Side-chain swaps in a minibinder against a DUF433 protein

The target is a DUF433 domain-containing protein from unclassified Chloroflexota.

Target sequence: MATELKTEHPHIVRVPGVLGGEPIIAGTRVGVAFIARLVQAGEEPSEIVAAYPNLAPAAVYDAISYYLDHRDEIDALIADSTLEALAERYGFSVREDGKIVFGGSSGS

Starting binder, our first parent: SKKEQIKVLKEMAKQLKEEGSEDPKEAKKILEILEEKGKKLSKKEKKKLLKRMLKVGRRLMKKINKEEDEEEKDRKMTFHIVFMMLFFEMLQ

A model of the two together, with the target as the first chain:
Amino acid sequence: MATELKTEHPHIVRVPGVLGGEPIIAGTRVGVAFIARLVQAGEEPSEIVAAYPNLAPAAVYDAISYYLDHRDEIDALIADSTLEALAERYGFSVREDGKIVFGGSSGS
Amino acid sequence: SKKEQIKVLKEMAKQLKEEGSEDPKEAKKILEILEEKGKKLSKKEKKKLLKRMLKVGRRLMKKINKEEDEEEKDRKMTFHIVFMMLFFEMLQ
Repeated sequence: MATELKTEHPHIVRVPGVLGGEPIIAGTRVGVAFIARLVQAGEEPSEIVAAYPNLAPAAVYDAISYYLDHRDEIDALIADSTLEALAERYGFSVREDGKIVFGGSSGS
Repeated sequence: SKKEQIKVLKEMAKQLKEEGSEDPKEAKKILEILEEKGKKLSKKEKKKLLKRMLKVGRRLMKKINKEEDEEEKDRKMTFHIVFMMLFFEMLQ
């Protein structure tokens, strides 16, 4: 459906409609903002690579490199991680009891 | 609001066992400390809670990566990412 929009980083693209168009690792729903936040939290890049075996190690390091090249953009995405913002970007809703539902519209 | 967000996190923690986690009780303990002490947590205490939750997350990721159904893996991965991002926001 949507065309992949390339960036100057070979593993990092934007896809309209996927995570609101924010930078992601190509072919995944893993955002650069998420990788950056793990690094900020103190995760070693090698630990991130080990936890995501379906991601090429080069893609994880490229996401970190993209973050360092685009700190203002990625820091803003991290800062805009309210419940409502994440619900829209990741496609979930929150029930009255607090439970979340992904792709949660029933065919009503 | 931060109260709504912690409520959502606690409900997600209850769901962690269904998502494959072996540490749902640990996640719940971490969130209870965060809810109870909140702003009174020192920087050092927040760092310790963060490290504990990161370990829970890494262990869950190992289980998710073994999922053979790609659609179910994607769903579990999205749940994991959202949970961690919400937790990071609450810890700030």

The structures here are modeled, so every effect on binding is a prediction rather than a measurement.

1. Consider F88W, in binder helix 4, where the phenylalanine rests against target R37, L38 and A41. Relative to the parent, predicted affinity is lowered. Tryptophan keeps R37 and L38 but loses A41, which suggests that the larger ring fits this site less well. The parent stays.

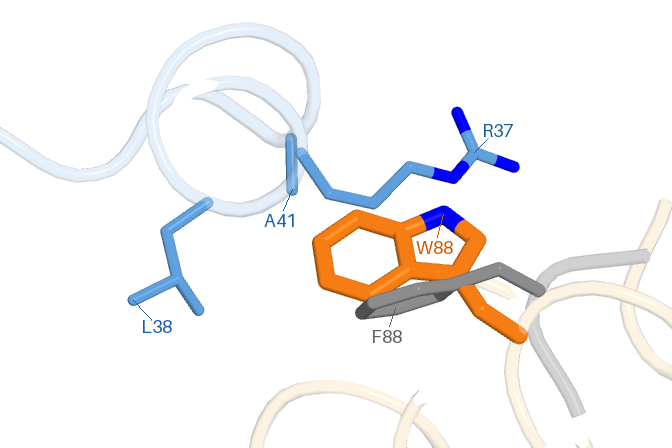
F88W, with the old side chain in gray, the new one in orange, and target R37, L38 and A41 in blue. Throughout, dashed lines are the polar contacts of just the one model drawn; some don't hold up in repeat predictions, and the text doesn't count them.

2. We try F88Y, adding a hydroxyl to the same ring beside target R37, L38 and A41. Binding drops, per the model. Tyrosine retains all three neighbors, so its contacts do not explain the loss, though partly burying a polar group may carry a cost. We keep the phenylalanine.

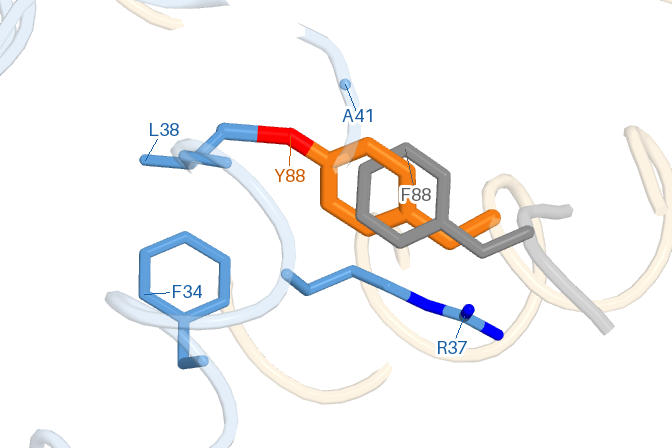
F88Y beside target F34, R37, L38 and A41.

3. Binder L86, also in helix 4, touches two target leucines, L83 and L86. When L86N is applied, binding should persist about unchanged. Asparagine keeps only target L86, while binder Q5 picks up target L83 and a hydrogen bond to the backbone of target S81, perhaps compensating. The swap is not carried forward.

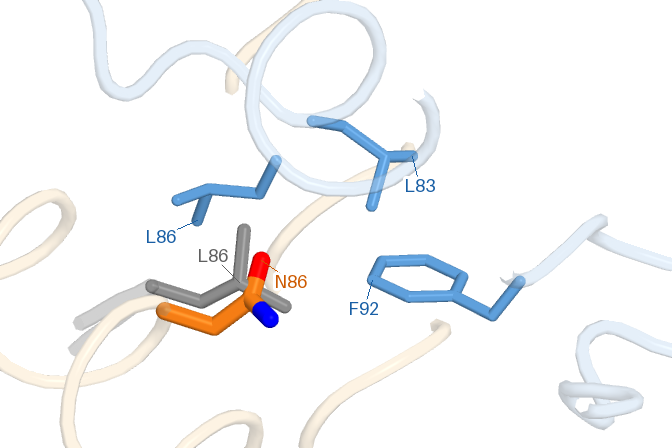
L86N with target L83, L86 and F92.

4. Binder Q15, in helix 1, grazes target K99 and I100, while I81, in helix 4, sits among target V30, F34 and Y90. With Q15M/I81F, the binder is expected to bind less avidly. Methionine finds no lasting partner, and phenylalanine adds target Y52 to the old neighbors. The ring may be too bulky, but this trial cannot separate the swaps, and both are dropped.

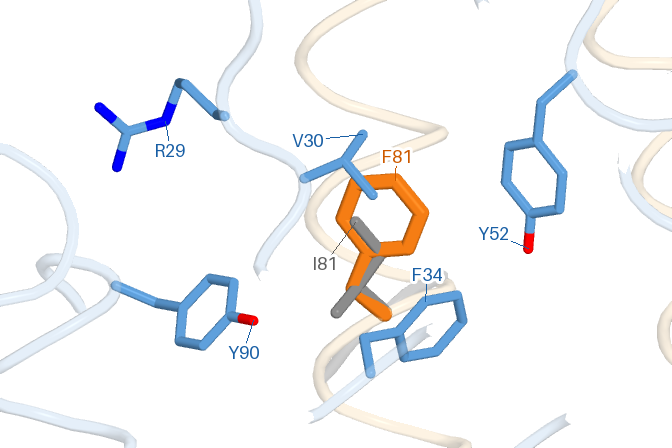
I81F among target R29, V30, F34, Y52 and Y90.

5. Binder R58, in helix 3, forms a salt bridge with target E43, and the binder's terminal Q92 brushes target R37. Introduced into the parent, R58H/Q92M produces a loss in predicted binding. Histidine lies against target A51 instead, and methionine makes no stable contact. Losing the charge pair is a plausible cause, though either swap could contribute. Neither is kept.

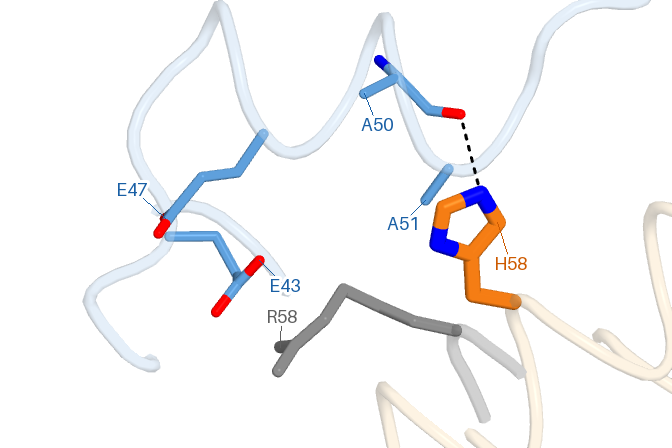
R58H near target E43, E47, A50 and A51.

6. Consider L54Q/E89L. Binder L54, in helix 3, meets target A41 and E43, and E89, in helix 4, only just reaches target S81. Predicted affinity is neither clearly raised nor lowered. Glutamine gives up A41 but hydrogen-bonds to E43, and the new leucine touches target T82. These exchanges may roughly balance, and the parent stands.

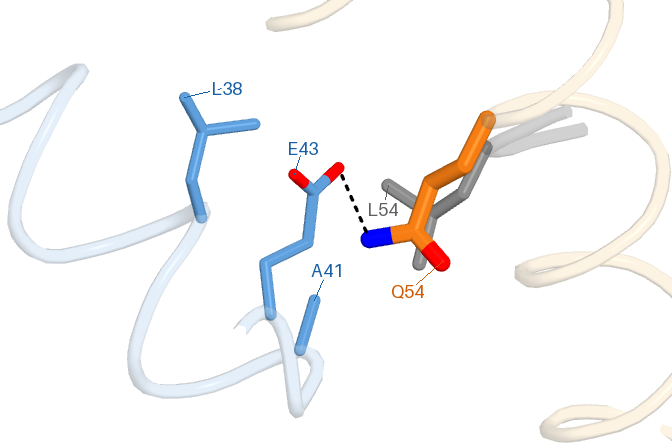
L54Q with target L38, A41 and E43.

7. We try K73Y/F88V in helix 4, where K73 has no regular partner and F88 covers target R37, L38 and A41. Modeled binding drops. Tyrosine merely skims target N54, and valine reaches only R37. A short, branched side chain probably leaves too much of the hydrophobic patch uncovered, although that swap is not tested alone. Both are set aside.

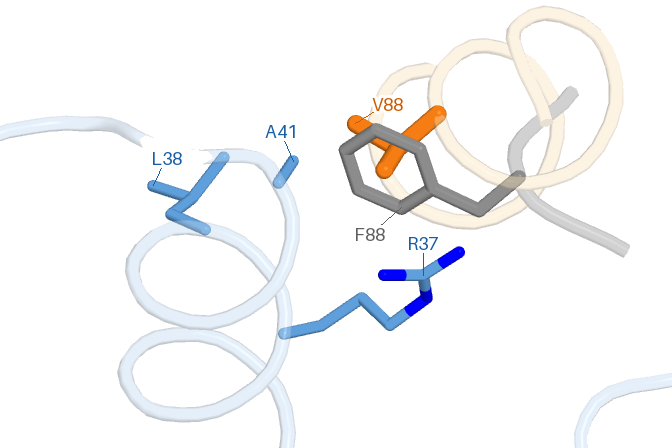
F88V facing target R37, L38 and A41.

8. Binder R58, paired with target E43, now changes by itself. When R58M is applied, the interaction should weaken. Methionine settles against target A51, as histidine does in trial 5. It offers length without charge, which supports the idea that the positive end of arginine matters here. Arginine stays.

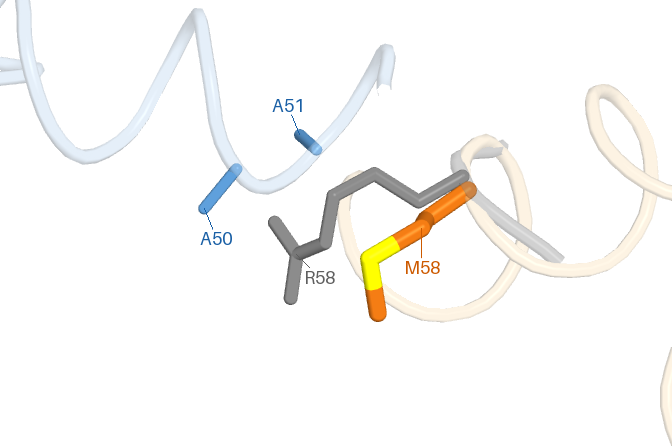
R58M near target A50 and A51, with the old binder superimposed on the new pose.

9. Binder L50, in helix 3, touches target A41, and binder F88 spans target R37, L38 and A41. With L50I/F88R, the binder is predicted to bind far less avidly. Isoleucine preserves the A41 contact, but the new arginine keeps only R37, placing two positive charges together. Repulsion and lost packing are likely contributors, and the pair is discarded.

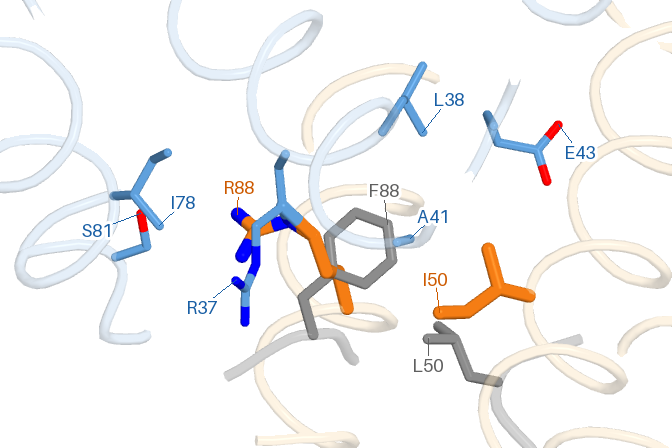
L50I/F88R with target R37, L38, A41, E43, I78 and S81.

10. We return to binder I81, nestled among target V30, F34 and Y90. Introduced alone into the parent, I81F produces a large loss in computed binding. The ring keeps V30 and F34 but trades Y90 for target R29, suggesting that the site suits a compact aliphatic group. Why the loss is milder alongside Q15M is unclear, although the ring retains Y90 there. Isoleucine remains.

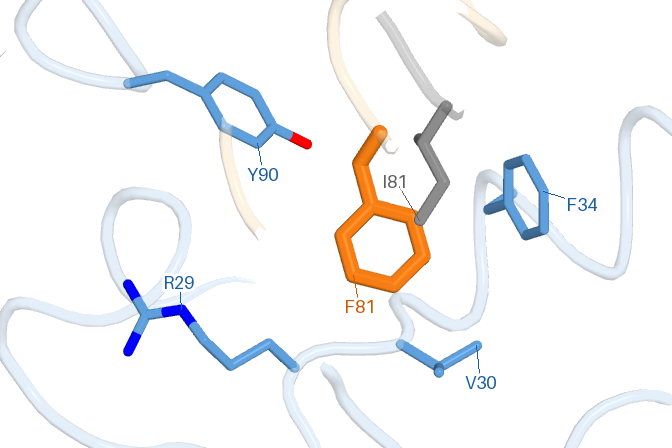
I81F against target R29, V30, F34 and Y90.

11. Consider V8I/F88D. Binder V8, in helix 1, contacts target L83, V94 and G98, while binder F88 lies on target R37, L38 and A41. Predicted affinity is sharply lowered. Isoleucine exchanges G98 for target I100, and aspartate forms a salt bridge with R37 but loses L38 and A41. A charge pair seems a poor substitute for the ring, though V8I may share the blame. Neither swap survives.

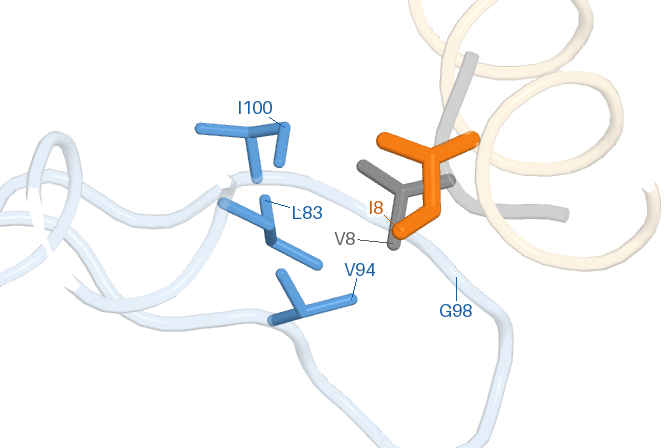
V8I among target L83, V94, G98 and I100.

12. We try M85A, trimming a helix 4 methionine that reaches target F34, R37 and L86. Binding falls, according to the model. Alanine holds on to target L86 alone, so this position probably needs enough bulk to span the gap between those residues. The parent is unchanged.

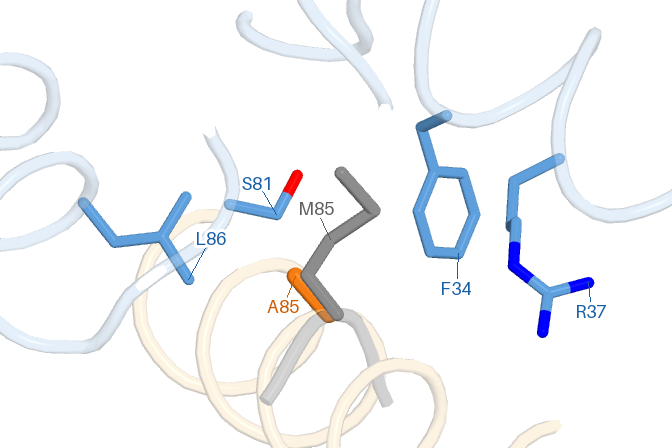
M85A with target F34, R37, S81 and L86.

13. Binder E11, in helix 1, lies along target G98 and K99. When E11S is applied, predicted binding stays much the same. Serine loses K99 but hydrogen-bonds to the backbone of G98, so neither the length nor the charge of glutamate appears essential. The swap is not retained.

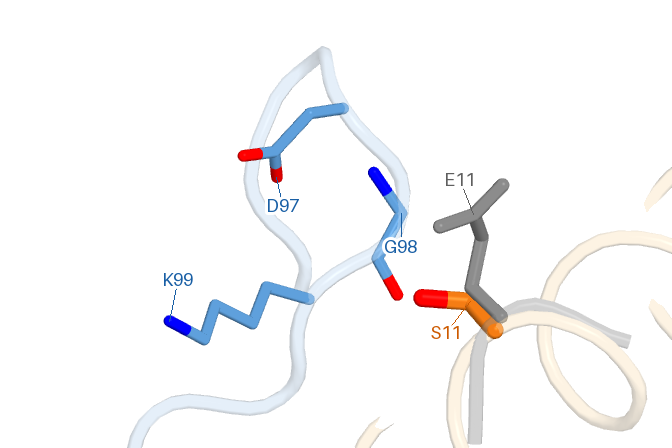
E11S beside target D97, G98 and K99.

14. Binder L50 and F88 both touch target A41, and the ring also meets target R37 and L38. With L50R/F88Y, the modeled binder may well bind just as before. Arginine hydrogen-bonds to the A41 backbone and forms a salt bridge with target E43. Tyrosine keeps the old neighbors and hydrogen-bonds to E43 and, through its own backbone, to R37. Since F88Y alone is unfavorable, L50R seems to offset its cost. The parent still stands.

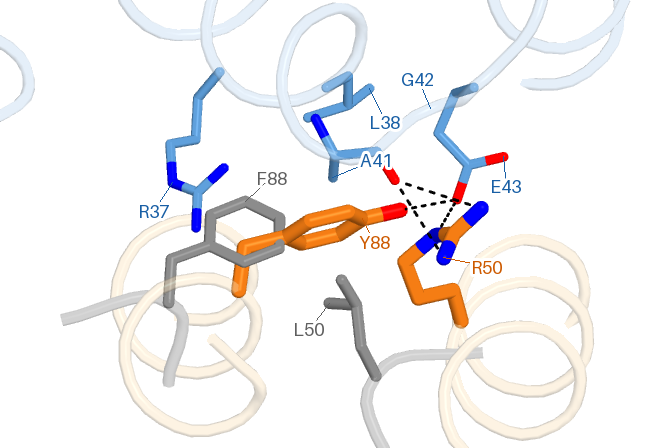
L50R/F88Y around target R37, L38, A41, G42 and E43.

15. Binder T78, in helix 4, leans on target F102. Introduced into the parent, T78D produces a gain in predicted binding. Aspartate keeps F102, adds target Y90 and forms a salt bridge with target R29. The likely benefit is a charge pair gained without giving up existing packing. This design becomes the parent.

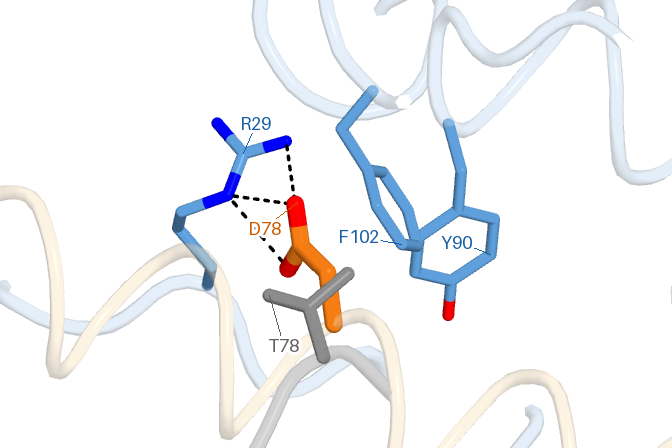
T78D with target R29, Y90 and F102.

16. Consider L54Y, at a helix 3 leucine that touches target E43 in the current parent. Computed affinity is lowered. Tyrosine keeps E43 and adds target L38, so lost contacts are not the explanation. The rigid ring may simply be awkward to accommodate between the helices. Leucine is retained.

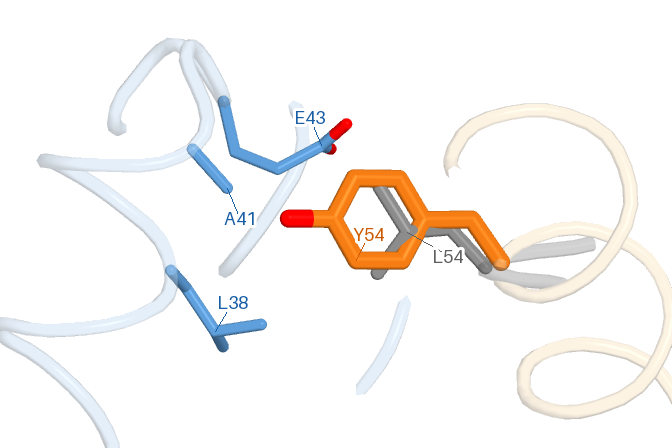
L54Y beside target L38, A41 and E43.

17. We try D78S, replacing the binder aspartate that pairs with target R29 and touches target Y90 and F102. Binding drops, per the model. Serine hydrogen-bonds to R29 and keeps F102, but the salt bridge and Y90 are gone. Both serine and threonine trail aspartate, which points to the value of a negative charge here. D78 stays.

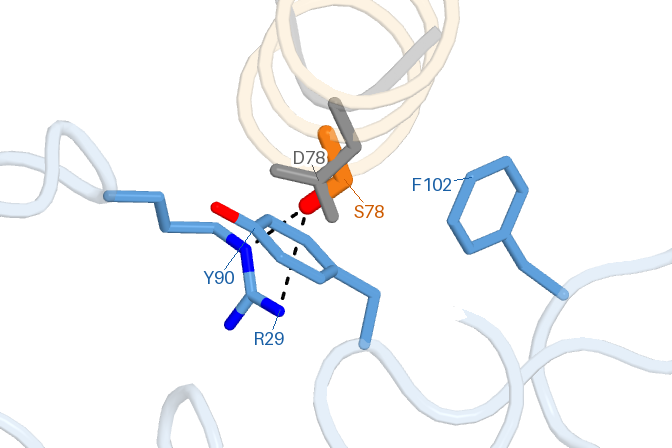
D78S facing target R29, Y90 and F102.

18. In this parent, binder E11 contacts target G98 and K99, and binder M85 contacts target F34 and R37. When E11Q/M85W is applied, binding is expected to strengthen. Both keep their neighbors, with glutamine adding target I100 and tryptophan adding target A33, I78, S81 and L86. Binder Q15 also gains a hydrogen bond to the backbone of target I100. Fuller packing by tryptophan would fit the loss with M85A, but neither swap is isolated, so the credit belongs to the pair. Both enter the parent.

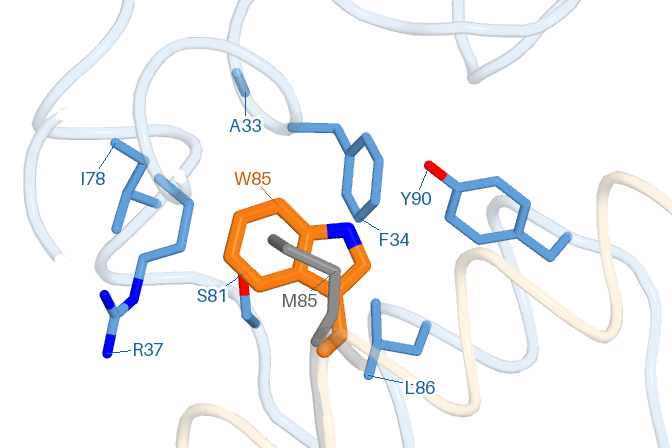
M85W among target A33, F34, R37, I78, S81, L86 and Y90.

19. Binder Q15 now lies against target K99 and I100 and makes that backbone hydrogen bond, while E71, in helix 4, has no consistent partner. With Q15V/E71V, the binder is predicted to bind less avidly. Neither valine engages the target steadily, and the salt bridge from binder E18 to target K99 disappears. A looser hold on the target strand is a likely reason, though E71V may contribute. Both swaps are left out.

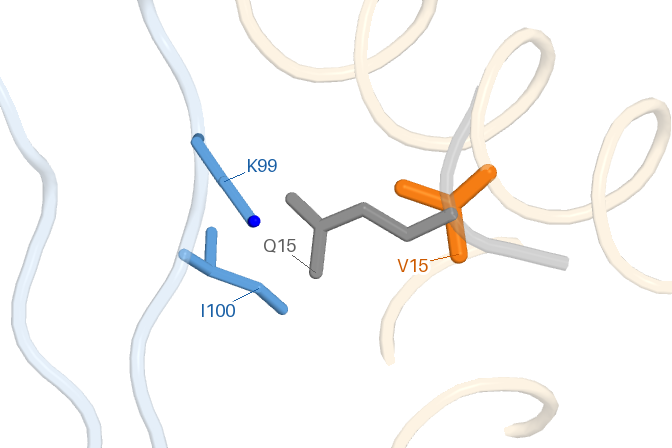
Q15V near target K99 and I100.

The best design overall carries E11Q/T78D/M85W. It is predicted to bind better than the starting binder, and its interface is modeled with confidence.

Final sequence: SKKEQIKVLKQMAKQLKEEGSEDPKEAKKILEILEEKGKKLSKKEKKKLLKRMLKVGRRLMKKINKEEDEEEKDRKMDFHIVFMWLFFEMLQ

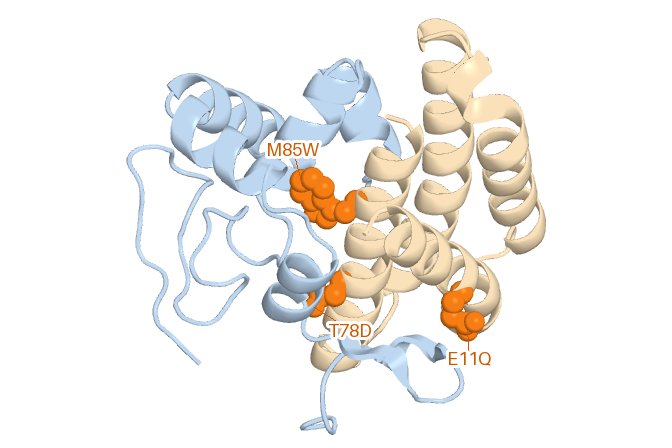
The whole final complex, with the target in pale blue, the binder in pale orange and the side chains of E11Q/T78D/M85W as orange spheres.

So what does this target want? The predictions favor a hydrophobic face on binder helix 4, with a compact isoleucine at 81 against target V30, F34 and Y90, and phenylalanine at 88 against target R37 and L38. Between them, binder position 85 suits a large nonpolar side chain, and the best result comes from tryptophan there together with glutamine at 11. Around that core, the models favor aspartate at binder position 78, facing target R29, and arginine at binder position 58. Binder Q15 is probably worth keeping for its hydrogen bond to the target strand, while binder positions 11 and 86 appear more tolerant.

On the binder, the predictions argue against phenylalanine at 81, tyrosine at 54, alanine at 85, and removing the charge at 58 or 78. They also favor leaving F88 in place: no design that replaces it beats its parent, and those that put a charge of either sign there are among the weakest predicted binders.